# Editing a nanobody against a MIF4G domain-containing protein

The target was a MIF4G domain-containing protein from *Owenia fusiformis*.

Target sequence, possibly a single domain of the protein: MTKGRQFELTLSEIDLESYIPEAQPYILQALEDPKSVGRVILIEVANTIVNRAWEDKGYNGTAAKICSQICEKEFQAEKHDVIPTYAFRNGLIHQLTLLYDDREEMRATNIDYWVSFVQFQAGLFDLVKDSTGSGLTTITNILYDCLEDLAKPPCIHNSKEAVALWTILTSIGYNLSKDSPQRMQKLMVILRESFLSQKTNTKTRDILLNIIELNAGGWKMSSALESYYFNIIAL

Starting nanobody, numbered sequentially along its chain: QVQLVESGGGLVQAGGSLRLSCAASGFTSRFYILYWYRQAPGKEREWVAAIISIDDSTEYADSVKGRFTISRDNAKNTVYLQMNSLKPEDTAVYYCYVRRFREYWGQGTQVTVSA

Backbone model:
């Protein structure tokens, strides 16, 4: 497998000094050689990165890049093992599952935490790949579960959540549909139901219509159409 | 509502054994990492052991390796810490801890190891 996408992760971007001092050397060690880090410590590194991802909306993209690099190093180090552990990847997936179960408390505490959590998972879908270049099945399934929650009440009635849904789907909707066409069809049924609801306001209705039309058109939009919908939804 | 309740603490002579229990309730997920921490008088709370609920994999602090064993009973939603070959320096309040979106601590159970 070759990476279809290159990114550079700098020490400045990682912003290591914002992590607690005890975590800093382990984050660096995990980025360089995750196999040299103990299983429980790798899980704690995953938890620390994930916690920062949902807590700090501006960092969720960086967090996804860090996770992608650690997962890739881990895969390369273990791919020839008789019984690979993939401790970081599995710890990451476990943490996502735990946080998804707590999503209602997360949302009630601060909607930005919940939105950042979903955005982080979209970044993971985009950057963390299996050997065939596809997204990891468990990450993809949790992401679809989050998107379905965003697409129905009460989340769809909140403008931040509706815009987050639109932003994610305009960015990765093609790849999500290609990866899991039946999950995308289910999501479109939910979006259509929310579009037809009497409670749905005009801005949200425009967002939902745009997403439904993008899916029907194969997630391709002309520059003129893209400018038109951006002006309606962003304003 | 998530609740963690420790039990099994007490007074024991050096070289003796105790088994602590942590009963967990109010969790909706089958997945958790449960930690044991301890805090001696005048010291900071320190990590002791951890168990991952999915595959029961475990890890221990160097100070307790070979003496303590963490285990889990799925049917009772309970985690145990078997403490053997106890030393006076193991004297502390022992806490179970789970972190999800929020942190959850038990109330603690006192372990006292006499010389």
């Amino acid at each position: 497998m070759t990476k279809g996408r290159q990114f550079e992760l700098t020490l400045s971007e990682i912003d290591l000094e914002s992590y607690i001092p005890e975590a800093q050397p382990y984050i660096l060690q995990a980025l360089e050689d995750p196999k040299s880090v103990g299983r429980v410590i790798l899980i704690e590194v995953a938890n620390t990165i994930v916690n920062r991802a949902w807590e700090d909306k501006g960092y969720n993209g960086t967090a996804a890049k860090i996770c992608s690099q650690i997962c890739e190093k881990e895969f390369q180090a273990e791919k020839h093992d008789v019984i690979p552990t993939y401790a970081f990847r599995n710890g990451l997936i476990h943490q996502l599952t735990l946080l998804y179960d707590d999503r209602e408390e997360m949302r009630a505490t601060n909607i930005d935490y919940w939105v950042s959590f979903v955005q982080f998972q979209a970044g993971l879908f985009d950057l963390v790949k299996d050997s065939t270049g596809s997204g990891l099945t468990t990450i993809t399934n949790i992401l679809y579960d989050c998107l379905e929650d965003l697409a129905k009440p009460p989340c769809i009635h909140n403008s931040k959540e509706a815009v987050a849904l639109w932003t994610i789907l305009t960015s990765i909707g093609y790849n999500l549909s290609k990866d899991s066409p039946q999950r995308m069809q289910k999501l479109m049924v939910i979006l259509r139901e929310s579009f037809l609801s009497q409670k749905t306001n005009t801005k949200t209705r425009d967002i939902l219509l745009n997403i439904i039309e993008l899916n029907a058109g194969g997630w391709k939009m002309s520059s003129a159409l893209e400018s038109y919908y951006f002006n309606i939804i962003a304003l | 509502q998530v609740q963690l309740v420790e039990s099994g603490g007490g007074l024991v002579q050096a070289g003796g054994s105790l088994r602590l229990s942590c009963a967990a309730s109010g969790f909706t997920s089958r997945f958790y990492i449960l930690y044991w921490y301890r805090q001696a008088p005048g010291k900071e709370r320190e990590w002791v052991a951890a168990i991952i609920s999915i595959d029961d994999s475990t890890e221990y602090a160097d100070s307790v390796k070979g003496r303590f064993t963490i285990s889990r009973d799925n049917a009772k939603n309970t985690v145990y810490l078997q403490m053997n070959s106890l030393k006076p320096e193991d004297t502390a309040v022992y806490y179970c801890y789970v972190r999800r979106f929020r942190e959850y601590w038990g109330q603690g159970t006192q372990v006292t190891v006499s010389a």

All structures and binding outcomes described here were computed predictions, and none was measured in the laboratory.

## The CDR loops along the target's helices

The first mutant, Ser29Phe/Arg100Gly, altered CDR1 and CDR3 of the starting nanobody, which served as the initial reference. Binder Ser29 had hydrogen-bonded to target Asp101, while binder Arg100 had formed salt bridges with target Asp101 and Asp102. The pair was predicted to impair binding severely, and no reliable pose emerged. Removing a positive charge from this acidic patch was a plausible cause, although the phenylalanine could also have contributed.

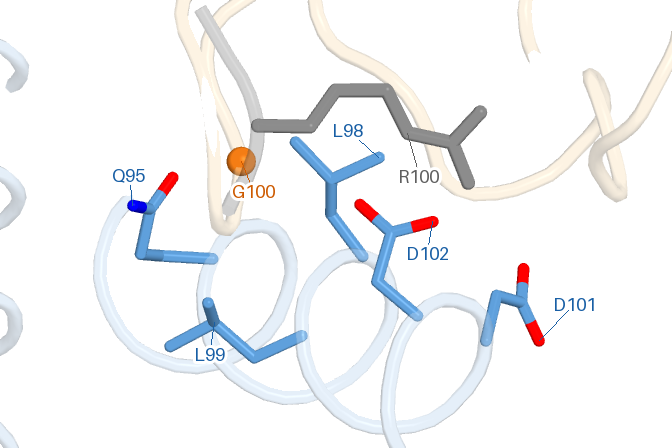
Arg100Gly is shown near target Leu98, Asp101 and Asp102, with the old side chain gray, the new residue orange and the target's residues blue. Dashes in these pictures mark polar contacts in a single prediction; only those that persist from model to model count as bonds in the text.

Tyr32Leu/Ile33Pro changed CDR1 residues that had only grazed the target, Tyr32 at target Leu98 and Ile33 at target Ile43 and Asn47. Predicted binding was greatly impaired, and the nanobody could not be placed with confidence. Such light contacts did not explain the loss, but proline, which restricts the backbone and lacks an amide hydrogen, may have distorted the loop.

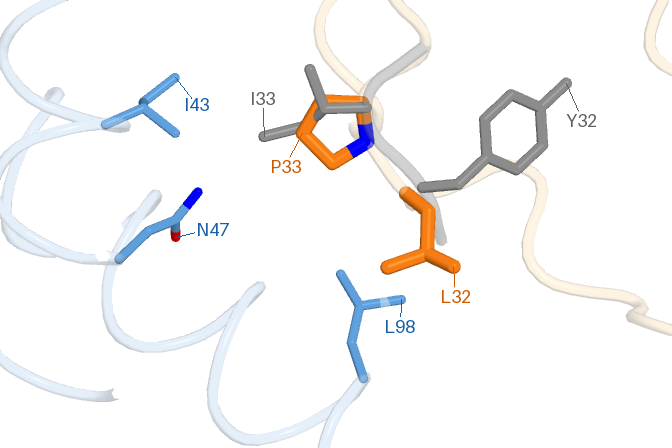
Tyr32Leu/Ile33Pro is laid onto the reference pose beside target Ile43, Asn47 and Leu98.

In CDR2, Ile52Val/Glu59Tyr replaced an isoleucine resting on target Ile43 and a glutamate lying against target Val40. This mutant was predicted to improve binding and became the reference. Val52 met target His94, and Tyr59 covered target Val40 and Ile43. Binder Phe31, Ile33 and Ile54 gained packing against target Asp101, Leu98 and Thr97, respectively, while binder Asp55 and Ser57 lost their polar bonds to target Arg39. The broader packing probably outweighed those losses, but neither edit could be credited alone.

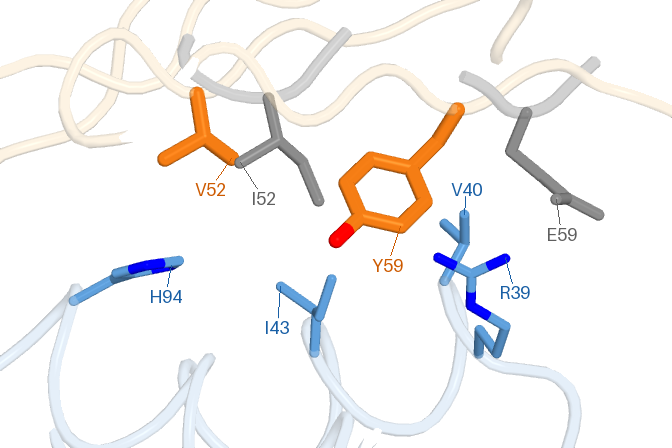
Ile52Val/Glu59Tyr appears with target Arg39, Val40, Ile43 and His94.

## CDR3, CDR1 and the surface around the acidic patch

Phe101Asn exchanged a CDR3 ring for a small amide. The phenylalanine had nestled among target Trp54, Asp102, Glu105, Met106, Thr109 and Tyr113, with its backbone hydrogen-bonded to that aspartate. The edit was predicted to impair binding sharply and left no trustworthy pose. Asparagine was probably too small and polar to fill this partly aromatic pocket.

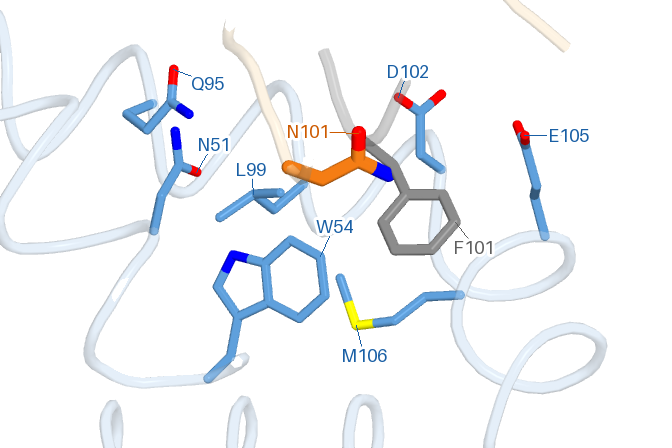
Phe101Asn is drawn among target residues including Trp54, Asp102, Glu105 and Met106.

Arg100Asn changed only the binder arginine that had packed against target Asp101 and Asp102 and paired with their charges. A large impairment was predicted, with no dependable model of the complex. Asparagine can form hydrogen bonds but lacks arginine's reach and charge, which suggested that one or both mattered here.

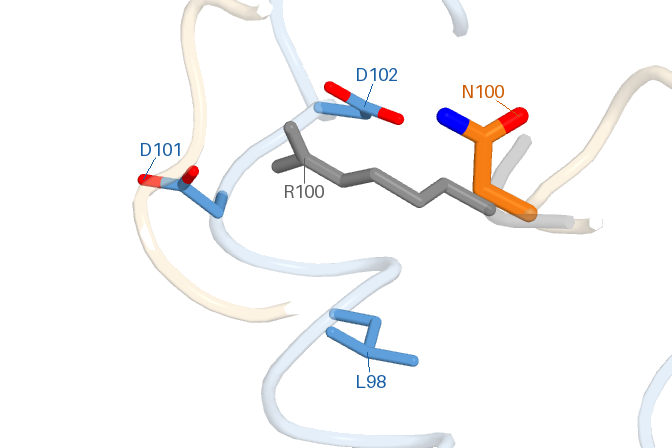
Arg100Asn is superimposed on the reference pose near target Leu98, Asp101 and Asp102.

Phe31Tyr added a hydroxyl to the CDR1 ring that had lain against target Thr97 and Asp101. This addition was predicted to impair binding greatly. The hydroxyl may have been crowded or buried without a partner, but the pose was too uncertain to reveal a cause.

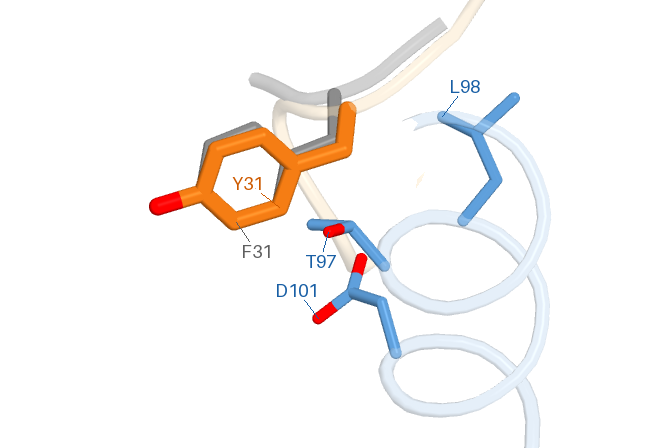
Phe31Tyr is laid onto the reference pose beside target Thr97, Leu98 and Asp101.

Arg100Trp/Tyr104Phe replaced the binder arginine bridging target Asp101 and Asp102, along with a tyrosine that had just brushed target Glu105. Modelled binding was severely impaired, and no convincing arrangement was found. The edits were not separated, but every mutant lacking binder Arg100 had fared similarly, pointing to the lost salt bridges.

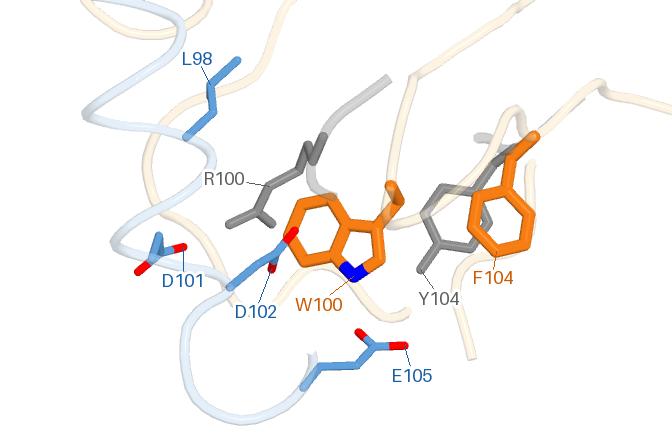
Arg100Trp/Tyr104Phe is overlaid on the reference pose with target Leu98, Asp101, Asp102 and Glu105.

## The region around target Asn47 and the charged flanks

Tyr32Asn shortened the CDR1 side chain that had made only glancing contact with target Leu98. It was predicted to improve binding greatly and joined Val52 and Tyr59 in the reference. The pose shifted, and Asn32 hydrogen-bonded to target Asn47 and the backbone of target Gly91 while packing against target His94. Binder Arg30 gained a salt bridge to target Asp101, which lost its contacts with binder Ser29 and Phe31. The backbone of binder Phe31 bonded to target His94, and binder Ile33 moved from target Leu98 to Ile43. The compact amide apparently let the loop settle against polar groups that tyrosine had left unused.

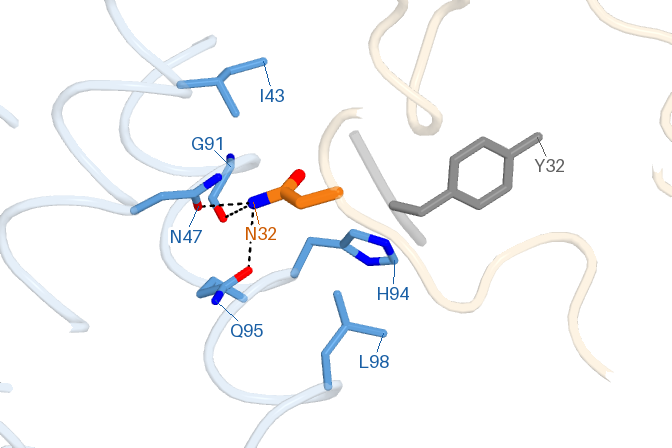
Tyr32Asn is shown near target Asn47, Gly91, His94 and Leu98, with the old binder laid onto the new pose.

Arg99Leu removed a CDR3 charge that had only skimmed target Asn51, Trp54 and Gln95. Predicted binding was essentially unchanged, so the reference kept its arginine. In a shifted pose, the leucine lightly touched target Glu44 and Asn47, while binder Val52, Tyr59 and Arg100 lost packing against target Val40, Ile41 and Asp102, respectively. Unlike its neighbour, binder Arg99 seemed to contribute little.

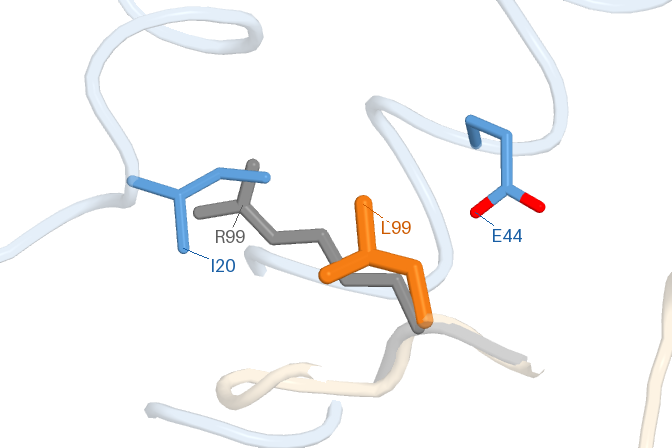
Arg99Leu appears with target Ile20 and Glu44, with the old binder superimposed on the new pose.

Asp55Glu/Arg102Ile altered charged residues in CDR2 and CDR3. Binder Asp55 had by then regained its salt bridge to target Arg39, and binder Arg102 had packed and paired with target Glu105 while hydrogen-bonding to target Thr109. Together the edits were predicted to impair binding heavily, leaving the pose unresolved. Isoleucine could not supply arginine's polar bonds, a likely cost, though the longer acid at position 55 may also have fitted poorly.

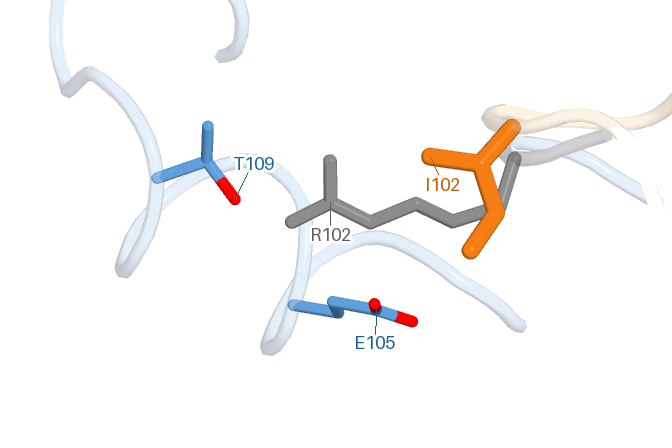
Arg102Ile is laid onto the reference pose beside target Glu105 and Thr109.

Asn32Asp put an acid in place of the binder amide that had engaged target Asn47, Gly91 and His94. The edit was predicted to impair binding and was dropped. Asp32 kept only the hydrogen bond to target Asn47, and binder Ile33, Val52 and Tyr59 lost packing against target Glu44, Val40 and Ile41, respectively. A carboxylate cannot donate a hydrogen bond to a backbone carbonyl, so asparagine's advantage probably depended on its donor group as well as its size.

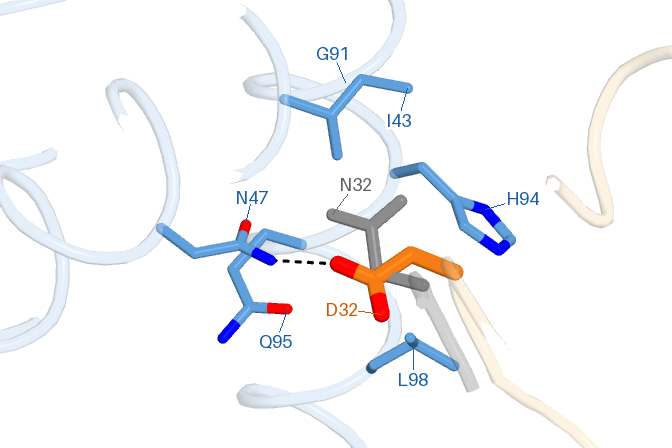
Asn32Asp is drawn among target residues including Asn47, Gly91 and His94.

## The helix bearing target Glu44 and the aromatic pocket

Tyr35Trp enlarged a CDR1 residue that had hydrogen-bonded to target Glu44. Predicted binding improved, and Trp35 was carried into the reference. The indole lay against target Glu44, which also gained a salt bridge from binder Arg99. The broader ring probably covered the glutamate's methylene groups while leaving its charge free to pair.

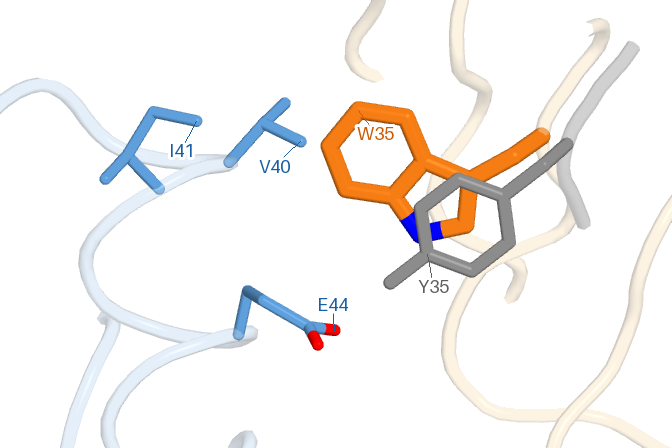
Tyr35Trp is shown beside target Val40, Ile41 and Glu44.

Phe101Lys substituted a flexible, charged chain for the binder ring seated among target Trp54, Asp102, Glu105, Met106, Thr109 and Tyr113. The prediction was for strongly impaired binding. Lysine formed a salt bridge with target Glu105 and still touched target Trp54 and Asp102, but lost the rest of the pocket and the backbone hydrogen bond. Binder Val52, Tyr59 and Arg102 also lost packing, although the backbone of binder Arg100 gained bonds to target Asn51 and Gln95. As with asparagine, polar chemistry seemed a poor substitute for a ring that filled the pocket.

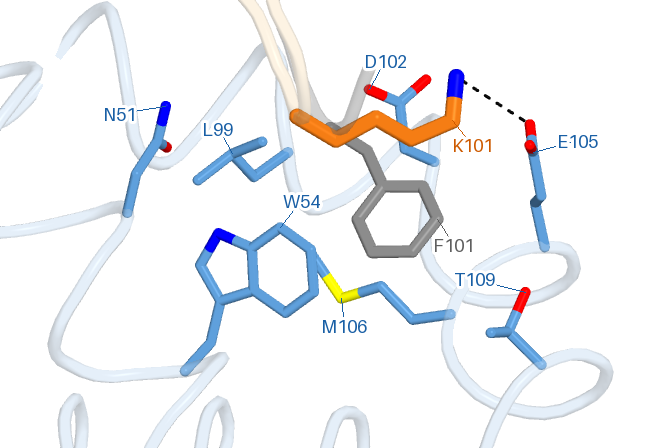
Phe101Lys appears among target residues including Trp54, Asp102, Glu105, Met106 and Thr109.

Val52Thr/Tyr59Glu introduced a hydroxyl into CDR2 and restored its original glutamate. The valine had rested on target Val40 and Ile43, and the tyrosine on target Val40 and Ile41. This combination was predicted to improve binding and became the reference. Thr52 retained contact with target Ile43, and Glu59 covered the same residues as the tyrosine. Binder Ser57 traded a hydrogen bond to target Arg39 for packing, and binder Arg99 lost its salt bridge to target Glu44. These contacts did not readily explain the gain, though they suggested that position 59 needed no ring.

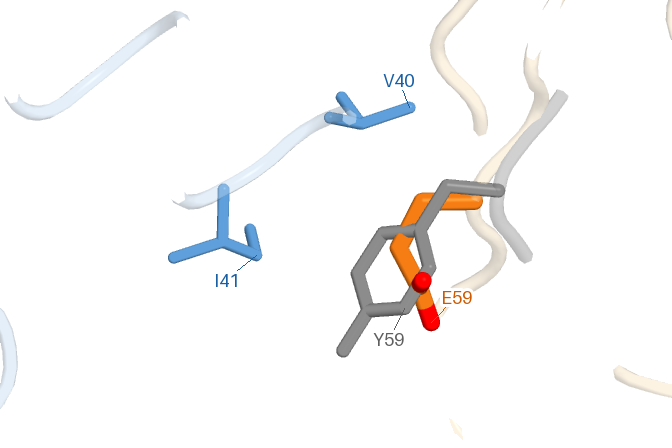
Tyr59Glu is shown with target Val40 and Ile41.

## The whole interface

The best design carried Tyr32Asn/Tyr35Trp/Ile52Thr. Its interface was modelled with confidence, and it was predicted to bind far better than the starting nanobody.

Final sequence: QVQLVESGGGLVQAGGSLRLSCAASGFTSRFNILWWYRQAPGKEREWVAAITSIDDSTEYADSVKGRFTISRDNAKNTVYLQMNSLKPEDTAVYYCYVRRFREYWGQGTQVTVSA

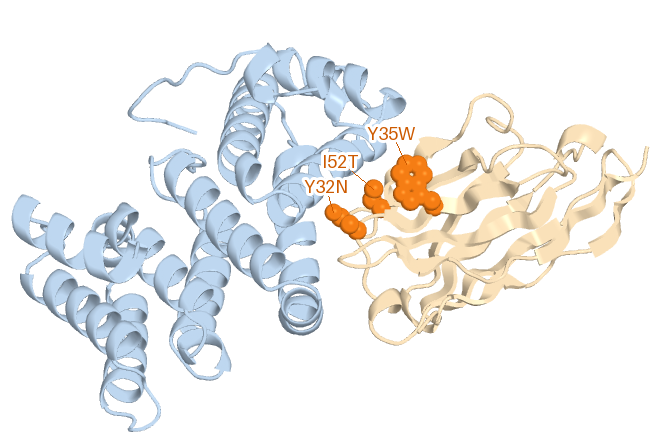
The final complex is shown with the target pale blue, the binder pale orange and the side chains that differ from the start as orange spheres.

In CDR3, the predictions favored Phe101 in the pocket lined by target Trp54, Met106 and Tyr113, flanked by binder Arg100 and Arg102 pairing with target Asp102 and Glu105. In CDR1, they favored a small neutral amide at position 32, bonding to target Asn47, Gly91 and Gln95, and a broad ring at position 35 against target Glu44. CDR2 appeared more tolerant, ending with compact Thr52 on target Ile43, Glu59 on target Val40 and Ile41, and Asp55 paired with target Arg39.

The predictions argued against polar replacements for binder Phe101, removal of Arg100, an acid at position 32 and tyrosine in place of Phe31. Proline at binder position 33 and isoleucine at 102 were also suspect, although each was tried only alongside another edit.